The target is an SSI family serine proteinase inhibitor from Saccharopolyspora rosea: MSHRLTGRSVLMGITIIAGALSPGIAGAAPAAPAPTNLTLTVHQGADTRTAVLHCDPAGGDHPRATAACRELASIGGRLQELSSRRPERLCTMDYRPVTAQARGTWQGRPIKQSVSANNRCLLRARTGPVFDF

The starting design is a 66-residue minibinder: MKEYEYKGYRILYYYDEENDFYRADFFKDGKPLGLALIFLGDDVEDISAEKLYKLYKKHKKEIEKQ

Predicted complex (target, then binder):
Amino acid sequence: MSHRLTGRSVLMGITIIAGALSPGIAGAAPAAPAPTNLTLTVHQGADTRTAVLHCDPAGGDHPRATAACRELASIGGRLQELSSRRPERLCTMDYRPVTAQARGTWQGRPIKQSVSANNRCLLRARTGPVFDF
Amino acid sequence: MKEYEYKGYRILYYYDEENDFYRADFFKDGKPLGLALIFLGDDVEDISAEKLYKLYKKHKKEIEKQ
Repeated sequence: MSHRLTGRSVLMGITIIAGALSPGIAGAAPAAPAPTNLTLTVHQGADTRTAVLHCDPAGGDHPRATAACRELASIGGRLQELSSRRPERLCTMDYRPVTAQARGTWQGRPIKQSVSANNRCLLRARTGPVFDF
Repeated sequence: MKEYEYKGYRILYYYDEENDFYRADFFKDGKPLGLALIFLGDDVEDISAEKLYKLYKKHKKEIEKQ
């Protein structure tokens, strides 16, 4: 309930703008979306691939940023839940272990999470577009 | 575990407890083909051999294009 007021709250005299710019909607001024800025990595043996992902709006150098952001939003940013409700995929069952990691900020909250799979195909099956780079 | 014979393929469909998903393994002429269909969604417990075969052929064709 209690939000810490920034030093700017001292300046919240509504008396300056009495009309068109209405601060009178109780804290309903359009707040900037809480930031989502993630560094995503996929490690396999000596190989490392990295993508930067921003959400709201979708961006960064992630090749599928919009799809990745949508997927993460559907699960509240919890990577361990990415494996549910995926379309089927045909994979080799070879053992070439891979680890994916997300580090940074999800909607204002710091995260550092990882997912492992026995090969890249199984990683893509579990994580969909998020680590598809 | 379900086992099918369909269109010259032997298909084993089962829940992979280690990986927490359903999978279909395919065999032809008694040999494993080294590929599995992976199913992560709901309502996948009762899938017909015809559907498993069609999905396998669809995805195999897509892999061969890469």

The site centers on a short target strand, Arg89 to Cys91, flanked by loops bearing Arg86, Glu88, Thr92 and Met93, with helical Leu122, Ala125 and Arg126 nearby. The binder's fourth strand pairs with it, through backbone hydrogen bonds from Ala36 to the target's Cys91 and from Ile38 to its Arg89. The binder's helix lies against the target's Glu88 and Leu90.

All structures and binding changes here are a model's predictions, not observations. Each round mutates the working design, meaning the best one so far.

## Round 1: position 40

In the model, does mutating leucine 40 to phenylalanine tighten or loosen the complex?

It tightens the modelled complex. Leu40, in a binder loop, rests on the target's Arg86 and Ala125; Phe40 keeps both and also reaches Ser83 and Arg126. A broad, flat ring probably covers more of this surface, and aromatic faces suit arginine side chains. Phe40 joins the working design.

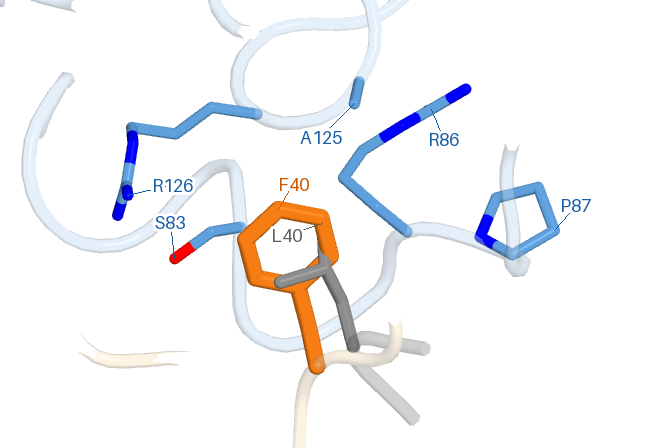
Leucine 40 to phenylalanine beside the target's Ser83, Arg86, Ala125 and Arg126, with the old side chain gray, the new one orange and target residues blue. Throughout, dashed lines are the polar contacts of just the one model drawn; the discussion ignores those that don't recur across predictions.

## Round 2: positions 36 and 39

With alanine 36 to valine and phenylalanine 39 to arginine, does the binder hold the target more tightly?

No, it is predicted to bind far less tightly, and both mutations are dropped. In the pairing strand, Ala36 lies against the target's Met93 and Phe39 against its Glu88. The variant has no reliable modelled placement, so its contacts are unknown. Valine may crowd the strand, or arginine may poorly replace the ring despite the acid nearby.

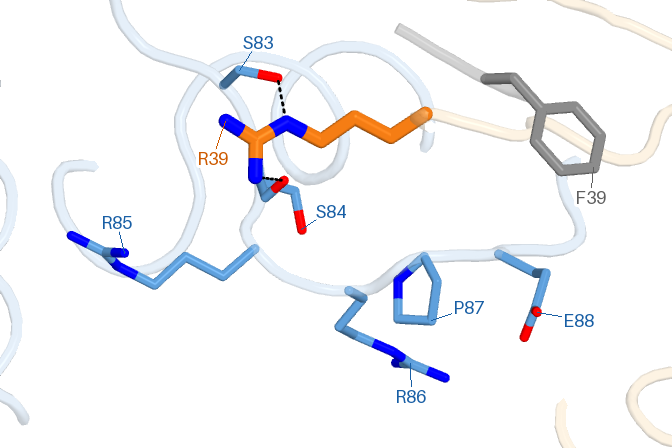
Phenylalanine 39 to arginine, with the target's Ser83 through Glu88.

## Round 3: positions 38 and 39

Should isoleucine 38 to arginine, with phenylalanine 39 to leucine, bind worse than the working design?

Yes, far worse by prediction, and neither is kept. The model cannot place this variant with confidence. Ile38 had nestled against the target's Leu122, a greasy neighbor for a long, charged arginine, while leucine removes the ring beside the target's Glu88. Either could be responsible.

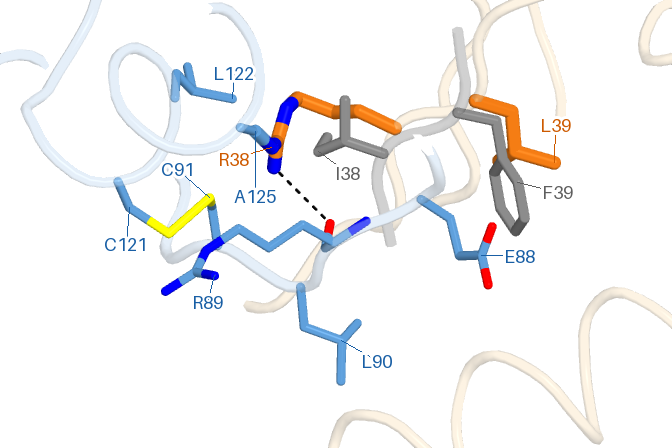
Isoleucine 38 to arginine and phenylalanine 39 to leucine, near the target's Glu88 through Cys91 and Leu122.

## Round 4: position 36

Does alanine 36 to tyrosine tighten or loosen the computed complex?

It loosens the computed complex greatly, so Ala36 stays. Tyr36 keeps alanine's backbone bond to the target's Cys91 and its contact with Met93, and now presses on Cys91, Thr92 and Leu122. Elsewhere, the binder's Phe21 meets the target's Arg126, while its His59 stops resting on Glu88. Despite the added contact, the ring is probably too bulky for a spot where backbones must sit close.

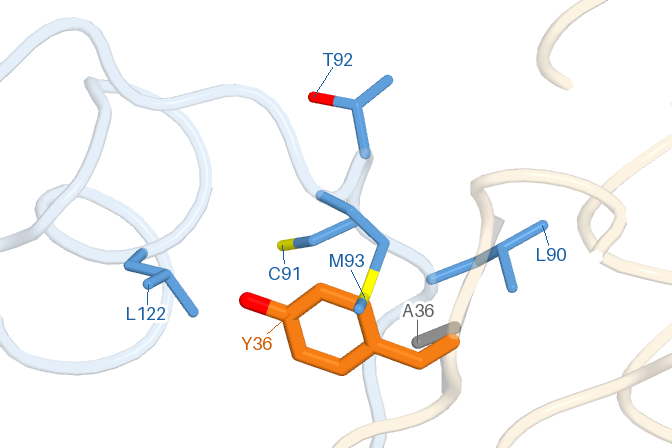
Alanine 36 to tyrosine, among the target's Cys91, Thr92, Met93 and Leu122.

## Round 5: positions 23 and 40

Does the variant with arginine 23 to methionine and phenylalanine 40 to tyrosine bind more tightly?

No, its predicted binding is far weaker, and it is set aside. Met23, in the third strand, touches the target's Met93 as arginine did. Tyr40 gains the target's Pro87 and a hydrogen bond to the Ala125 backbone but leaves Ser83 and Arg126. The binder's Asn19 loses its hydrogen bonds to the target's Asn118 and Arg126, and its Phe21 moves from Leu122 to Ala125. The hydroxyl may shift the binder, though neither mutation is isolated.

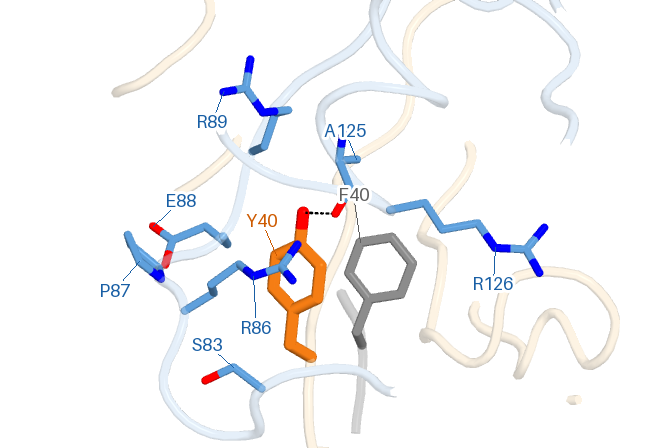
Phenylalanine 40 to tyrosine, with the target's Ser83, Arg86, Pro87, Ala125 and Arg126.

## Round 6: position 40

Is phenylalanine 40 to lysine expected to bind worse than the working design?

Yes, much worse in the model, so Phe40 remains. Lys40 only grazes the target's Ala125 and Arg126, giving up Ser83 and Arg86. The binder's Asn19 again loses its hydrogen bonds, and its Arg23 leaves the target's Met93, although Gly34 gains a backbone bond there. A flexible, positive chain seems a poor substitute for a ring between arginines.

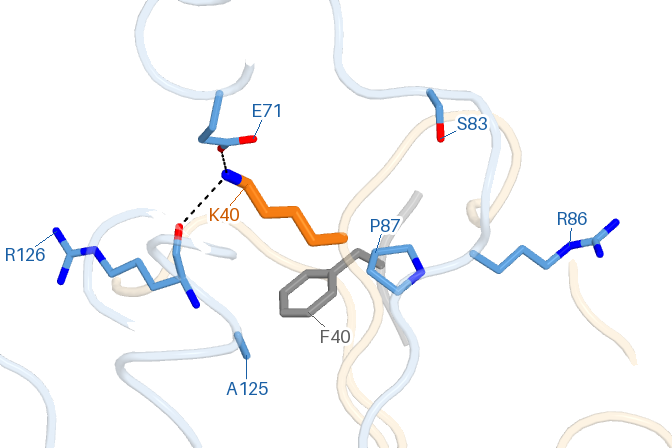
Phenylalanine 40 to lysine, near the target's Ser83, Arg86, Ala125 and Arg126.

## Round 7: positions 37 and 40

In the model, do leucine 37 to methionine and phenylalanine 40 to serine tighten or loosen the complex?

They loosen the modelled complex sharply and are discarded. Met37 extends its strand contact from the target's Leu90 to Glu88 and Arg89. Ser40 trades all the ring's packing for a hydrogen bond to the target's Ser84 backbone, and the binder's Asp42 forms a salt bridge with Arg85. These polar gains probably cannot replace the ring, but methionine may share the blame.

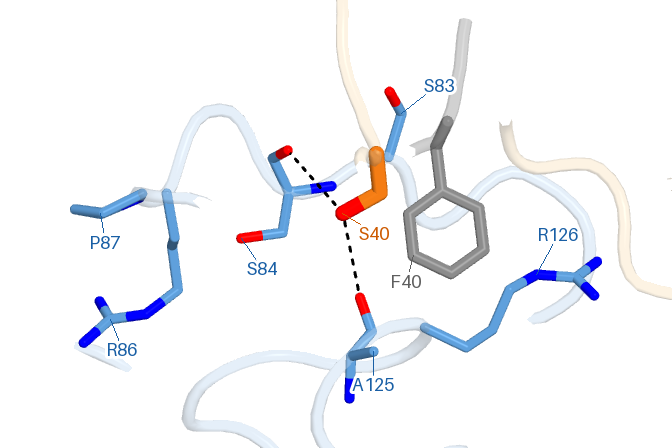
Phenylalanine 40 to serine, with the target's Ser83, Ser84, Arg86, Ala125 and Arg126.

## Round 8: positions 38 and 40

Do isoleucine 38 to lysine and phenylalanine 40 to tyrosine give a tighter grip on the target?

No, the predicted grip is far looser, and both are rejected. No dependable structure emerges to explain it. Lysine would bring a charge to where Ile38 meets the target's Leu122, and tyrosine a hydroxyl to the ring beside its Ala125. Both add polarity to nonpolar contacts, and their effects cannot be separated.

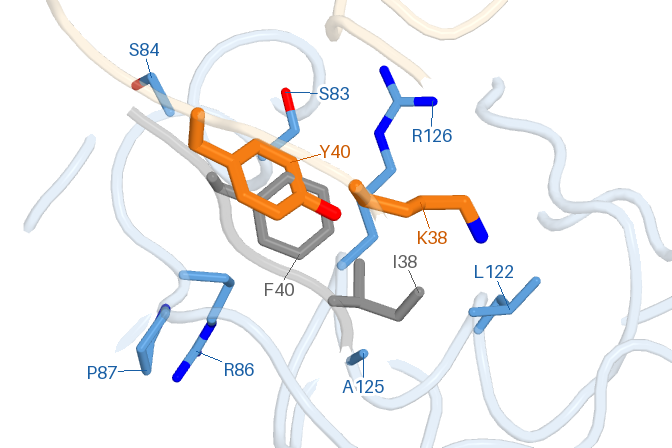
Isoleucine 38 to lysine and phenylalanine 40 to tyrosine, near the target's Arg86, Leu122, Ala125 and Arg126.

## Round 9: positions 38 and 63

Should isoleucine 38 to valine, with isoleucine 63 to methionine, bind worse than the working design?

No, it is predicted to bind better, and both mutations are carried forward. Val38 keeps the backbone bond to the target's Arg89 and the contact with Leu122, and now also rests against Arg89. Met63, in the helix, touches the target's Leu90 as isoleucine did. The shorter valine may seat the strand more snugly, or flexible methionine may fit Leu90 better; the credit belongs to the pair.

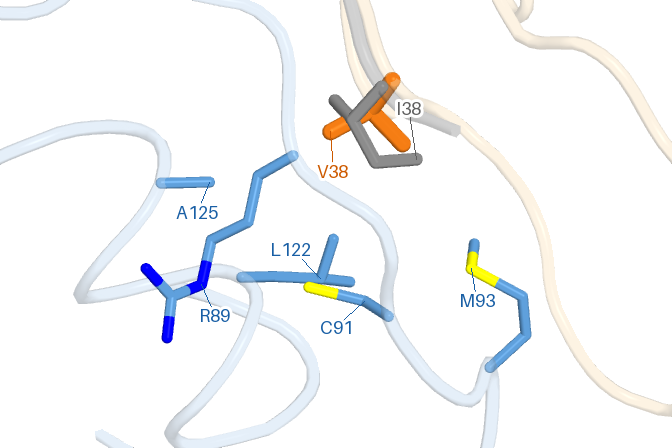
Isoleucine 38 to valine, with the target's Arg89, Cys91 and Leu122.

## Round 10: positions 38 and 56

Do valine 38 to threonine and tyrosine 56 to histidine tighten or loosen the computed complex?

They loosen the computed complex considerably, and neither is kept. Thr38 adds a hydrogen bond to the target's Arg89 backbone but loses valine's packing on Arg89 and Leu122. His56, in the helix, still touches the target's Leu90, while the binder's Lys60 no longer does. Threonine has nearly valine's shape, so polarity is a plausible cause, though the smaller histidine may contribute.

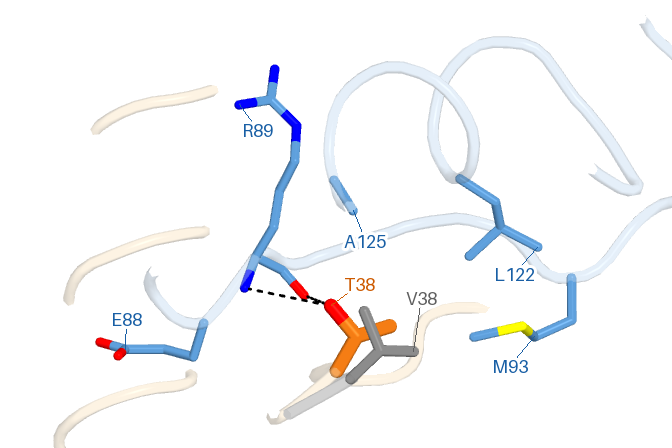
Valine 38 to threonine, beside the target's Arg89 and Leu122.

## Round 11: positions 23 and 60

With arginine 23 to proline and lysine 60 to histidine, is binding any tighter?

No, it is predicted to be much weaker, and the working design stands. Pro23 loses arginine's contact with the target's Met93, while His60, in the helix, stays on Leu90. The binder's Asn19 also loses its bond to the target's Asn118. Proline lacks a backbone amide hydrogen and may distort the third strand, but it is not tested alone.

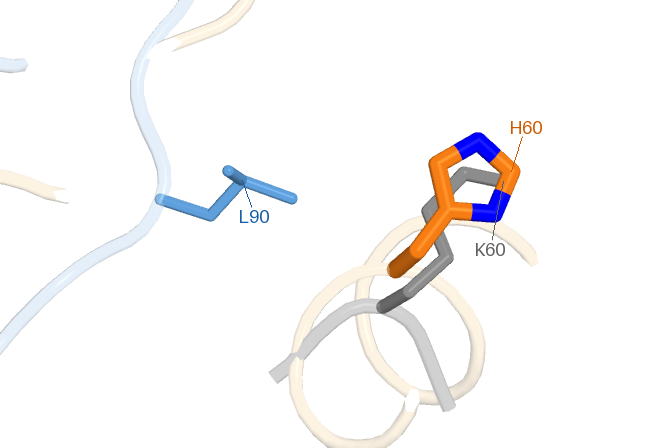
Lysine 60 to histidine, next to the target's Leu90.

## Round 12: position 56

Is tyrosine 56 to valine expected to bind worse than the working design?

Yes, the model has it binding worse, so Tyr56 stays. Tyrosine lies against the target's Leu90, which valine scarcely reaches. Nonpolar character alone seems insufficient here: the side chain probably needs enough size to cover that leucine from the helix.

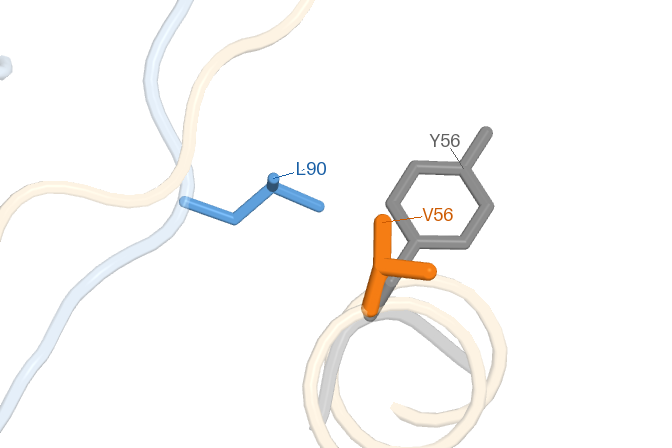
Tyrosine 56 to valine, facing the target's Leu90.

## Round 13: position 55

In the model, does leucine 55 to phenylalanine tighten or loosen the complex?

It loosens the modelled complex, and Leu55 is retained. Both side chains reach from the helix to the target's Glu88, and the binder's His59 even gains a hydrogen bond to that residue's backbone. The contacts do not explain this result.

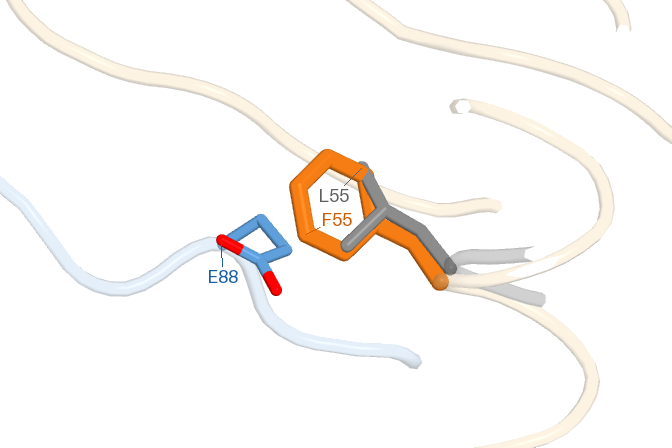
Leucine 55 to phenylalanine, beside the target's Glu88.

## Round 14: positions 46 and 65

Does the variant with aspartate 46 to asparagine and lysine 65 to serine bind more tightly?

No, it is predicted to bind about as tightly, and it is not adopted. Neither the loop position 46 nor the helix position 65 has lasting contact with the target, before or after, which probably explains why removing these charges matters little.

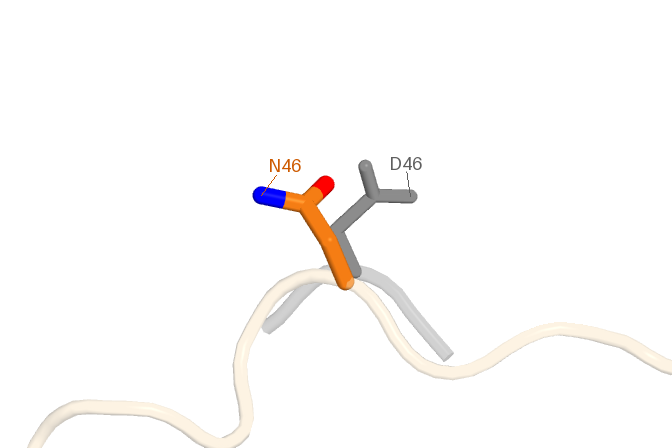
Aspartate 46 to asparagine, with no target residue close enough to draw.

## Round 15: positions 12 and 27

Should leucine 12 to isoleucine, with phenylalanine 27 to tyrosine, bind worse?

No, predicted binding is about the same, and the working design is unchanged. These conservative swaps sit in the binder's second and third strands, where neither old nor new side chains steadily touch the target.

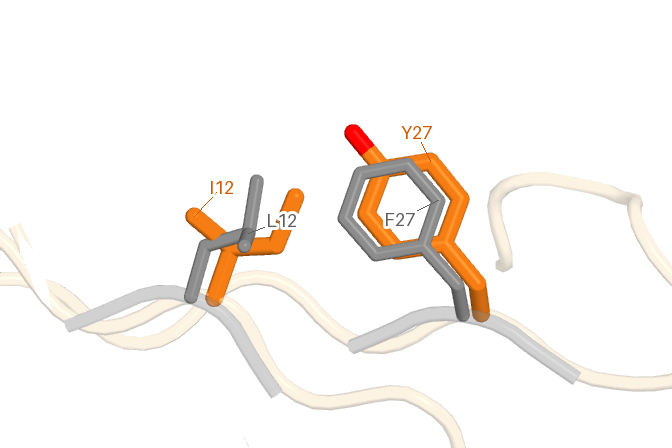
Leucine 12 to isoleucine and phenylalanine 27 to tyrosine, with no target residue near enough to show.

## Round 16: position 65

On its own, does lysine 65 to serine tighten or loosen the computed complex?

Neither; the computed complex is essentially as tight as before, and Lys65 stays. Both side chains, at the end of the binder's helix, lack regular target contact, consistent with round 14.

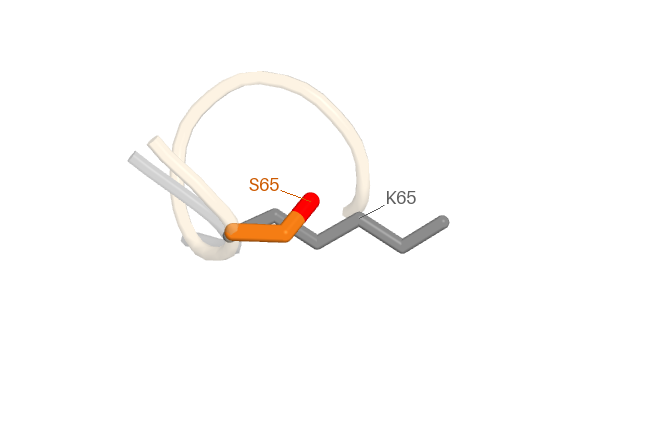
Lysine 65 to serine, with no target residue within drawing range.

## The resulting design

The best design overall comes from round 9: MKEYEYKGYRILYYYDEENDFYRADFFKDGKPLGLALVFFGDDVEDISAEKLYKLYKKHKKEMEKQ

It carries isoleucine 38 to valine, leucine 40 to phenylalanine and isoleucine 63 to methionine. It is predicted to bind far better than the start, with a confidently modelled interface.

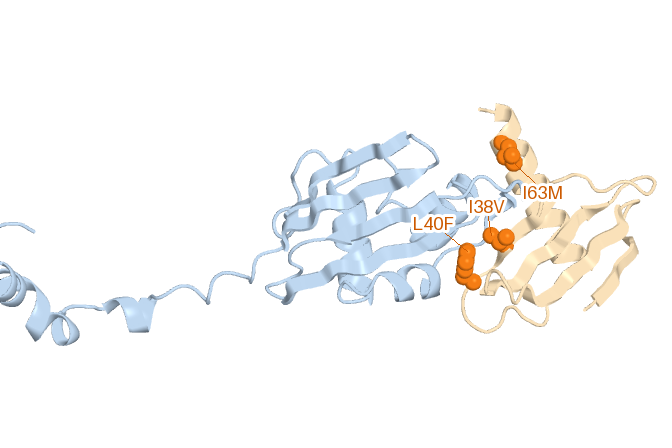
The whole final complex, target pale blue and binder pale orange, with side chains that differ from the start as orange spheres.

## What this target wants

The predictions favor a binder strand paired with the target's Arg89 and Cys91, with tiny alanine at position 36 and a compact nonpolar side chain at 38 facing the target's Leu122. At 40 they favor phenylalanine, spanning the target's Ser83, Arg86, Ala125 and Arg126.

They also favor surrounding the target's Leu90 with the binder's Leu35, Leu37, Tyr56, Lys60 and Met63, with a large ring at 56. The binder's Phe39, Leu55 and His59 meet the target's Glu88, its Phe21 and Arg23 rest on Met93, and its Asn19 bonds to Asn118 and Arg126, though most of these are never varied alone.

The predictions disfavor tyrosine at 36, lysine at 40, valine at 56 and phenylalanine at 55. On evidence from paired mutations only, they also argue against polar or charged residues at 38, serine or tyrosine at 40, and proline at 23. Extra hydrogen bonds do not rescue variants that lose nonpolar packing, and the mutations tried away from the interface leave predicted binding about where it was.